# Minibinder edits against Ureaplasma parvum ribonuclease 3

The target is the RNase III domain of ribonuclease 3 from Ureaplasma parvum serovar 3.

Target sequence: FLDFLKQNRIEPKNLSIYLEALTHKSYANEHKLTKNYQRLEFLGDACVEWVISNFIFNYKIKDNEKMRSLDEGEMTRARSNMVRSEILSYAAKDLGLTDFLMIGVGLEQDQSARMEKIYEDIFEAFIGAVAQDQG

Starting binder sequence: QPSRQERLSNLILELTIGYSPGADRRPIDEFVSAAINGAGDLEAILEAYKRALKSEKEYVRRVEAAQ

All structures and binding effects here are computed rather than measured, and may be mistaken.

## 1. V32I

V32I is expected to make little difference, so the starting design remains the running best. Binder Val32, in helix 2, lies against target Phe55 and Tyr59. The larger isoleucine keeps both contacts and reaches target Met82, but binder Ala35 loses that same methionine, which suggests an even trade.

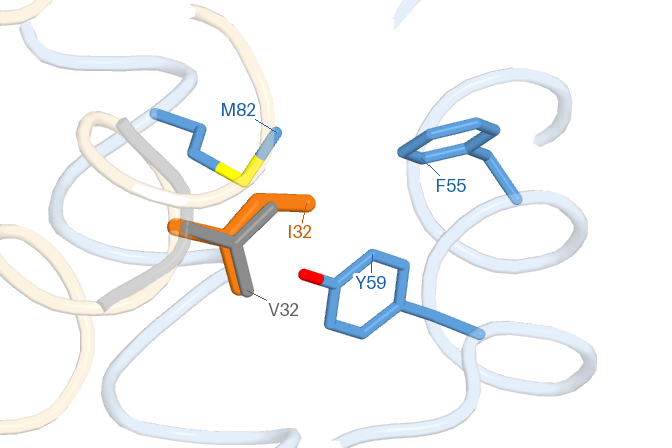
V32I beside target Phe55, Tyr59 and Met82, with the old side chain gray, the new one orange and target residues blue. These views use one predicted model apiece and draw its polar contacts as dashes; the text counts only contacts that most of the models share.

## 2. E14G

The E14G variant is expected to be a much stronger binder and becomes the running best. Binder Glu14, in helix 1, forms a salt bridge with target Arg9, whereas glycine has no lasting contact. Elsewhere, binder Leu8 gains target Gln134. Binder Glu56 also pairs with Arg9, so the lost bridge may be redundant, but the contacts do not explain so large a gain.

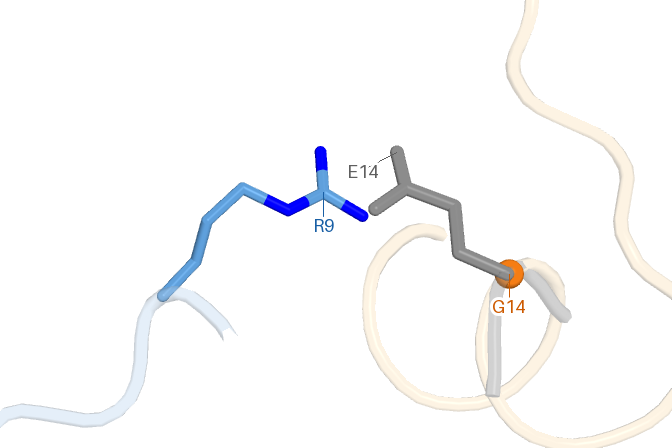
E14G beside target Arg9.

## 3. R25L

The calculation disfavors R25L, and the edit is dropped. Binder Arg25, in helix 2, only grazes target Tyr59 and Lys60, and leucine finds no steady partner. Binder Val32 also loses target Phe55, and binder Val60 loses target Arg9. A polar side chain probably suits this edge better than a hydrophobic one with nothing to cover.

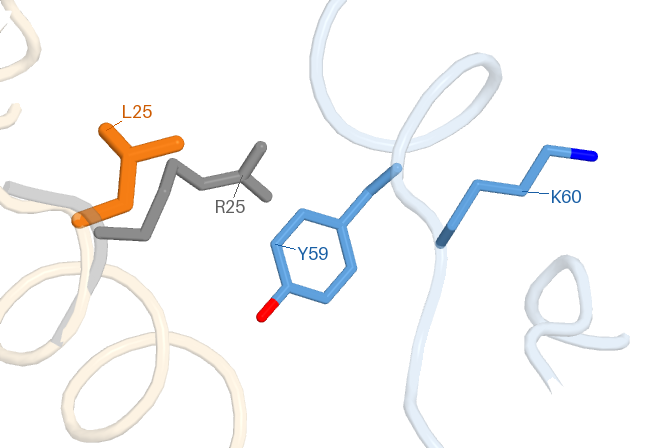
R25L near target Tyr59 and Lys60.

## 4. I12W

I12W is expected to hurt badly and is not kept. Binder Ile12, in helix 1, fits against target Val51 and Ile127. Tryptophan trades Ile127 for target Ile52, while binder Leu8 and Thr16 lose target Val130 and Ile127, respectively. The indole seems too bulky for this hydrophobic patch and may push its neighbors out of place.

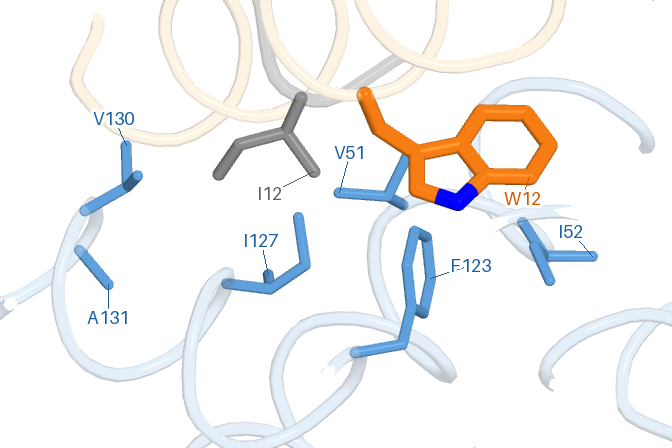
I12W among target Val51, Ile52, Ile127 and Val130.

## 5. A35R

A35R is strongly disfavored by the calculation and is discarded. Binder Ala35, in helix 2, nestles against target Ala78 and Met82, and its backbone hydrogen-bonds to target Asn81. The arginine variant cannot be placed reliably on the target, so its contacts are unknown. A long, charged side chain plausibly has no room here.

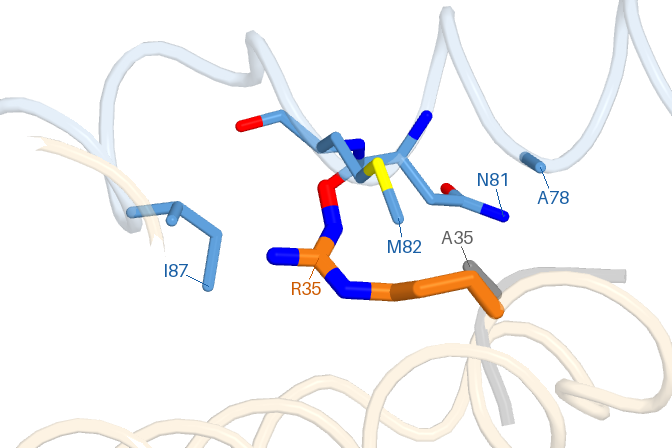
A35R with target Ala78, Asn81, Met82 and Ile87.

## 6. L11P

With L11P, the design is expected to be a far weaker binder, so leucine stays. Binder Leu11 brushes target Asn8, Arg9, Ile10 and Val130, while proline skims only Asn8 and Arg9. Nearby, binder Leu8 loses target Val130 and Ala131. Proline cannot donate a backbone hydrogen bond and likely distorts helix 1.

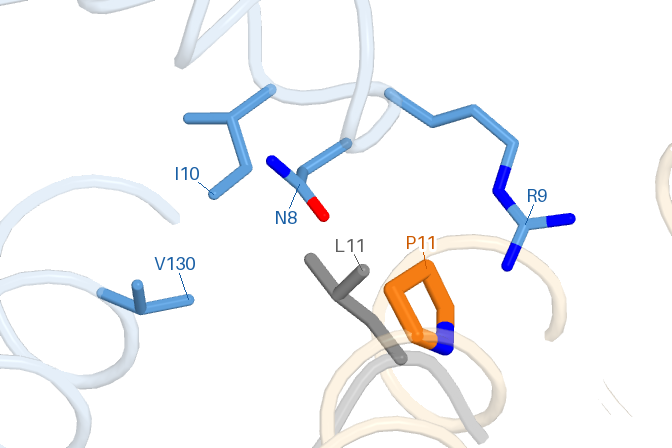
L11P near target Asn8, Arg9, Ile10 and Val130.

## 7. L11W

L11W is expected to hurt and is set aside. In place of leucine's light contacts, tryptophan presses against target Phe126, Ile127 and Val130. However, binder Leu8 loses target Val130 and Gln134, and binder Leu15 loses target Ile127. The large ring appears to win its contacts at its neighbors' expense.

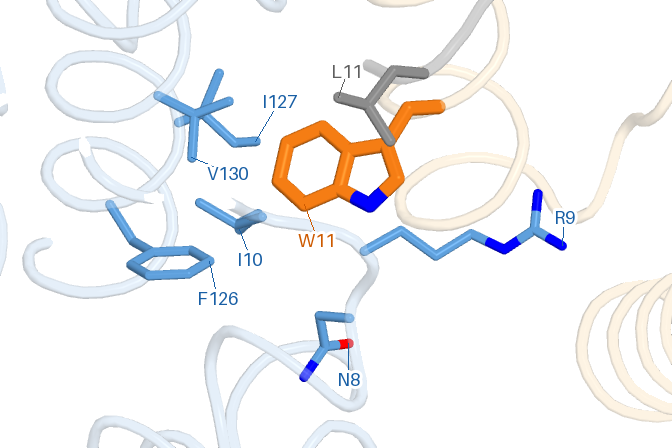
L11W with target Ile10, Phe126, Ile127 and Val130.

## 8. A35S

The A35S variant is expected to be a weaker binder and is not carried forward. Serine keeps alanine's contacts with target Ala78 and Met82 and the backbone hydrogen bond to target Asn81, although binder Leu8 loses target Gln134. The likely cost is burying a hydroxyl against nonpolar side chains.

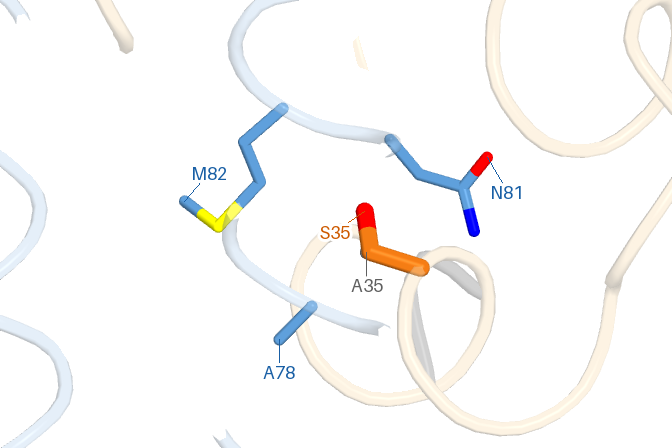
A35S beside target Ala78, Asn81 and Met82.

## 9. Y49H

Y49H is favored by the calculation and joins E14G in the running best. At this helix 3 position, both rings contact target Ile87, Tyr90 and Ala91. Among the surrounding shifts, binder Phe31 gains target Ile87, binder Leu46 moves from target Tyr90 to Glu86, and binder Arg4 adds a hydrogen bond to the backbone of target Gln134. The smaller ring may let the helices settle more snugly.

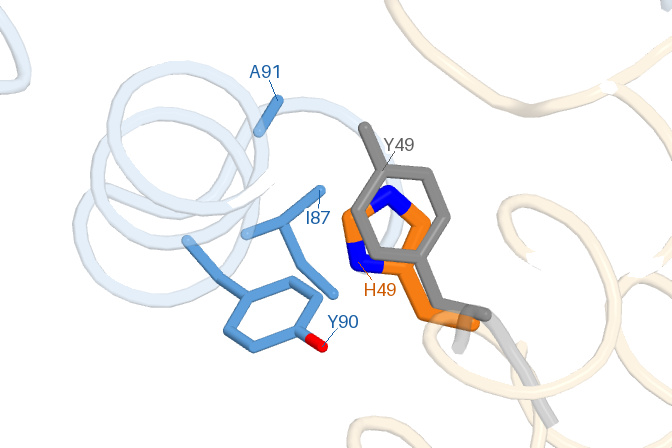
Y49H against target Ile87, Tyr90 and Ala91.

## 10. H49M

H49M is expected to hurt greatly, and histidine is retained. Methionine still meets target Ile87 and Tyr90 but misses Ala91, and the contacts just gained by binder Arg4, Phe31 and Leu46 disappear. A flat ring may hold this region in place better than a flexible chain.

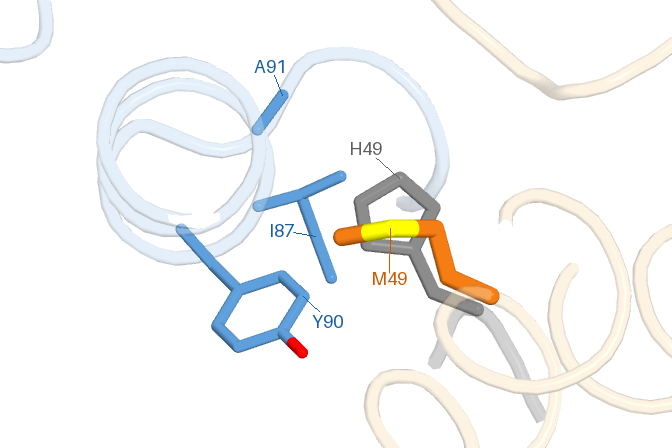
H49M against target Ile87, Tyr90 and Ala91.

## 11. F31H

The calculation disfavors F31H, leaving the running best unchanged. Binder Phe31, in helix 2, spans target Met82 and Ile87, while histidine reaches only Met82. Binder His49 also loses target Tyr90. A smaller, more polar ring is probably a poorer cover for this greasy surface.

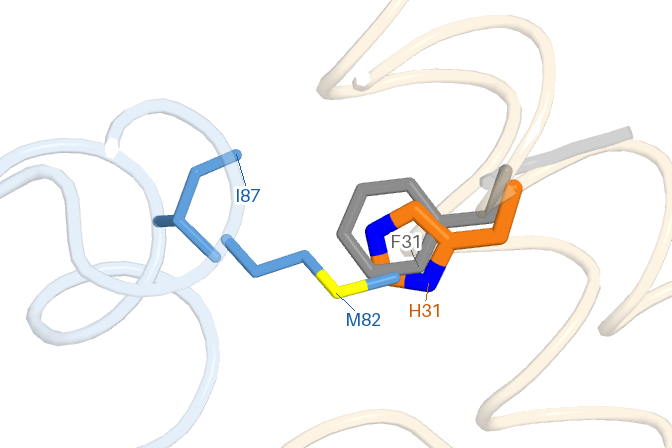
F31H beside target Met82 and Ile87.

## 12. L15H

L15H is expected to give a weaker binder and is dropped. Binder Leu15, in helix 1, rests on target Leu95 and Ile127. Histidine keeps Leu95, adds target Ala91 and Phe123, and hydrogen-bonds to target Asp94, but gives up Ile127. Binder Ile28 and Val32 both lose target Phe55. The new bond apparently does not repay the disturbed hydrophobic packing.

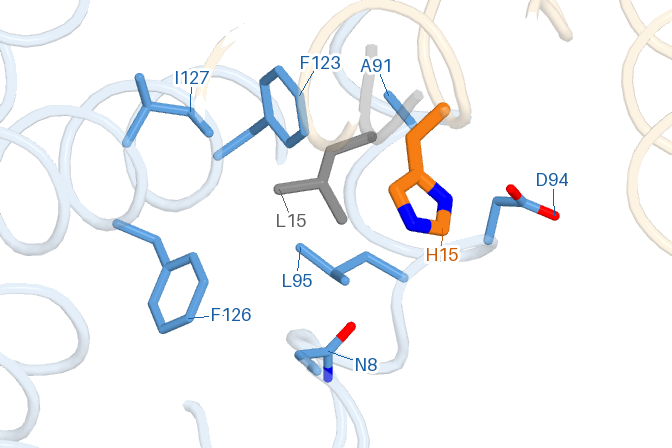
L15H among target Ala91, Asp94, Leu95, Phe123 and Ile127.

## 13. L11F

L11F is neither favored nor disfavored by the calculation, so leucine remains. In the running best, binder Leu11 contacts target Ile10. Phenylalanine adds target Val130, but the salt bridge from binder Glu56 to target Arg9 is lost, and such changes may cancel. The position seems to have room for a phenyl ring, though less for an indole.

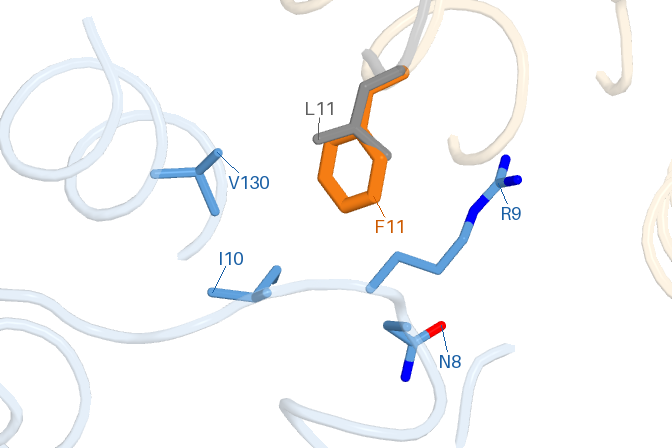
L11F near target Asn8, Arg9, Ile10 and Val130.

## 14. I45N

I45N is expected to hurt and is not adopted. Binder Ile45, in helix 3, leans on target Asn81, and asparagine replaces that packing with a hydrogen bond to the same residue's backbone. The amide must shed water to make this bond, which may leave too little gain to offset the lost nonpolar contact.

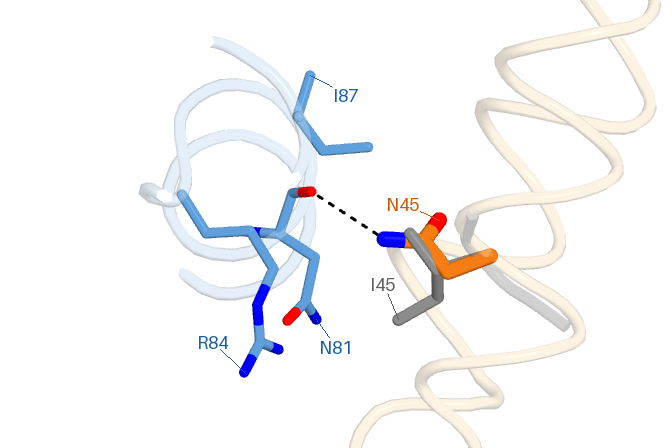
I45N with target Asn81, Arg84 and Ile87.

## 15. R4Y

The R4Y variant is expected to be a weaker binder, so arginine stays. Binder Arg4, in helix 1, hydrogen-bonds to the backbone of target Gln134 and Gly135, despite lying near the positive target Lys13. Tyrosine removes the like-charge pairing but makes only glancing contact with these residues. The hydrogen bonds seem to outweigh the repulsion.

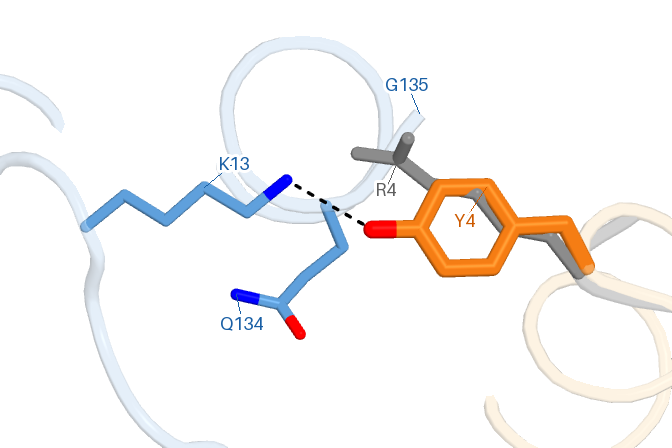
R4Y near target Lys13, Gln134 and Gly135.

## 16. E64K

E64K is expected to have little effect and is not kept. Binder Glu64, near the end of helix 3, grazes target Arg9, while lysine lies just as loosely by target Lys6 and Gln7. Tolerance of a charge reversal suggests that this position contributes little.

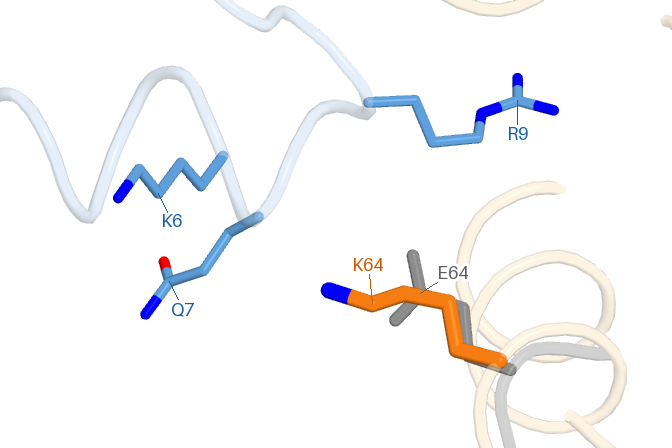
E64K near target Lys6, Gln7 and Arg9.

## 17. L53R

L53R comes out about even in the calculation, and the running best stands. Binder Leu53, in helix 3, contacts target Tyr90 and Asp94. Arginine keeps both, reaches target Ala91 and forms a salt bridge with Asp94. Binder Lys57 already pairs with that aspartate, so another positive charge may add little.

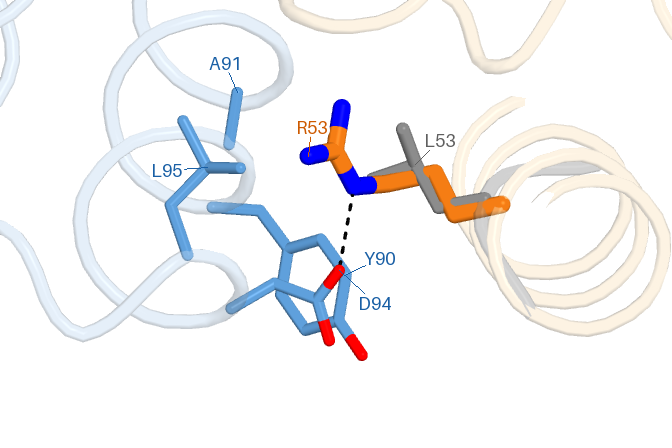
L53R with target Tyr90, Ala91, Asp94 and Leu95.

## 18. I17V

The I17V variant is expected to bind about as well as the running best and does not replace it. Binder Ile17, in helix 1, touches target Ile52, Phe55 and Met82, while valine retains only Ile52. Neighbors may compensate, since binder Val32 picks up target Met82 and binder Thr16 gains target Val48.

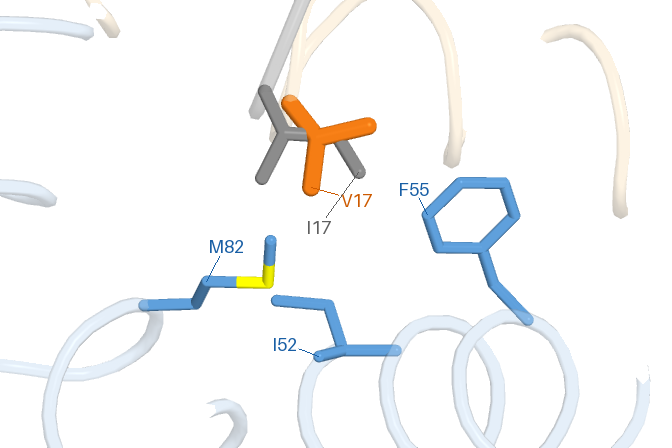
I17V beside target Ile52, Phe55 and Met82.

## Final design

The overall best carries E14G and Y49H. Its interface is modelled with confidence, and it is expected to be a much stronger binder than the starting design.

Final sequence: QPSRQERLSNLILGLTIGYSPGADRRPIDEFVSAAINGAGDLEAILEAHKRALKSEKEYVRRVEAAQ

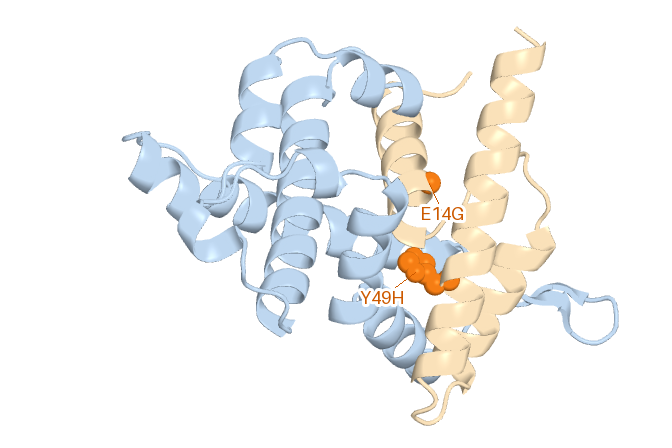
The final complex, with the target pale blue, the binder pale orange and the edits E14G and Y49H as orange spheres.

## What this target wants

The predictions favor a closely fitted, mostly hydrophobic face. In helix 1, binder Leu8, Ile12 and Leu15 cover target Val51, Leu95, Ile127 and Val130. In helix 2, binder Phe31 supplies a nonpolar ring for target Met82 and Ile87, and binder position 35 does best with a small, nonpolar alanine. In helix 3, binder Ile45 is preferred over asparagine, and the compact ring of binder His49 over tyrosine or methionine.

At the rim, the predictions favor binder Arg4, which hydrogen-bonds to the target backbone, and glycine over glutamate at binder position 14. Binder positions 17, 32, 53 and 64 tolerate the edits tried.

The changes to avoid in the binder are tryptophan at 11 or 12, proline at 11, leucine at 25, and polar replacements at 15, 31, 35 and 45. An added hydrogen bond or salt bridge does not by itself improve predicted binding, especially when it costs existing packing.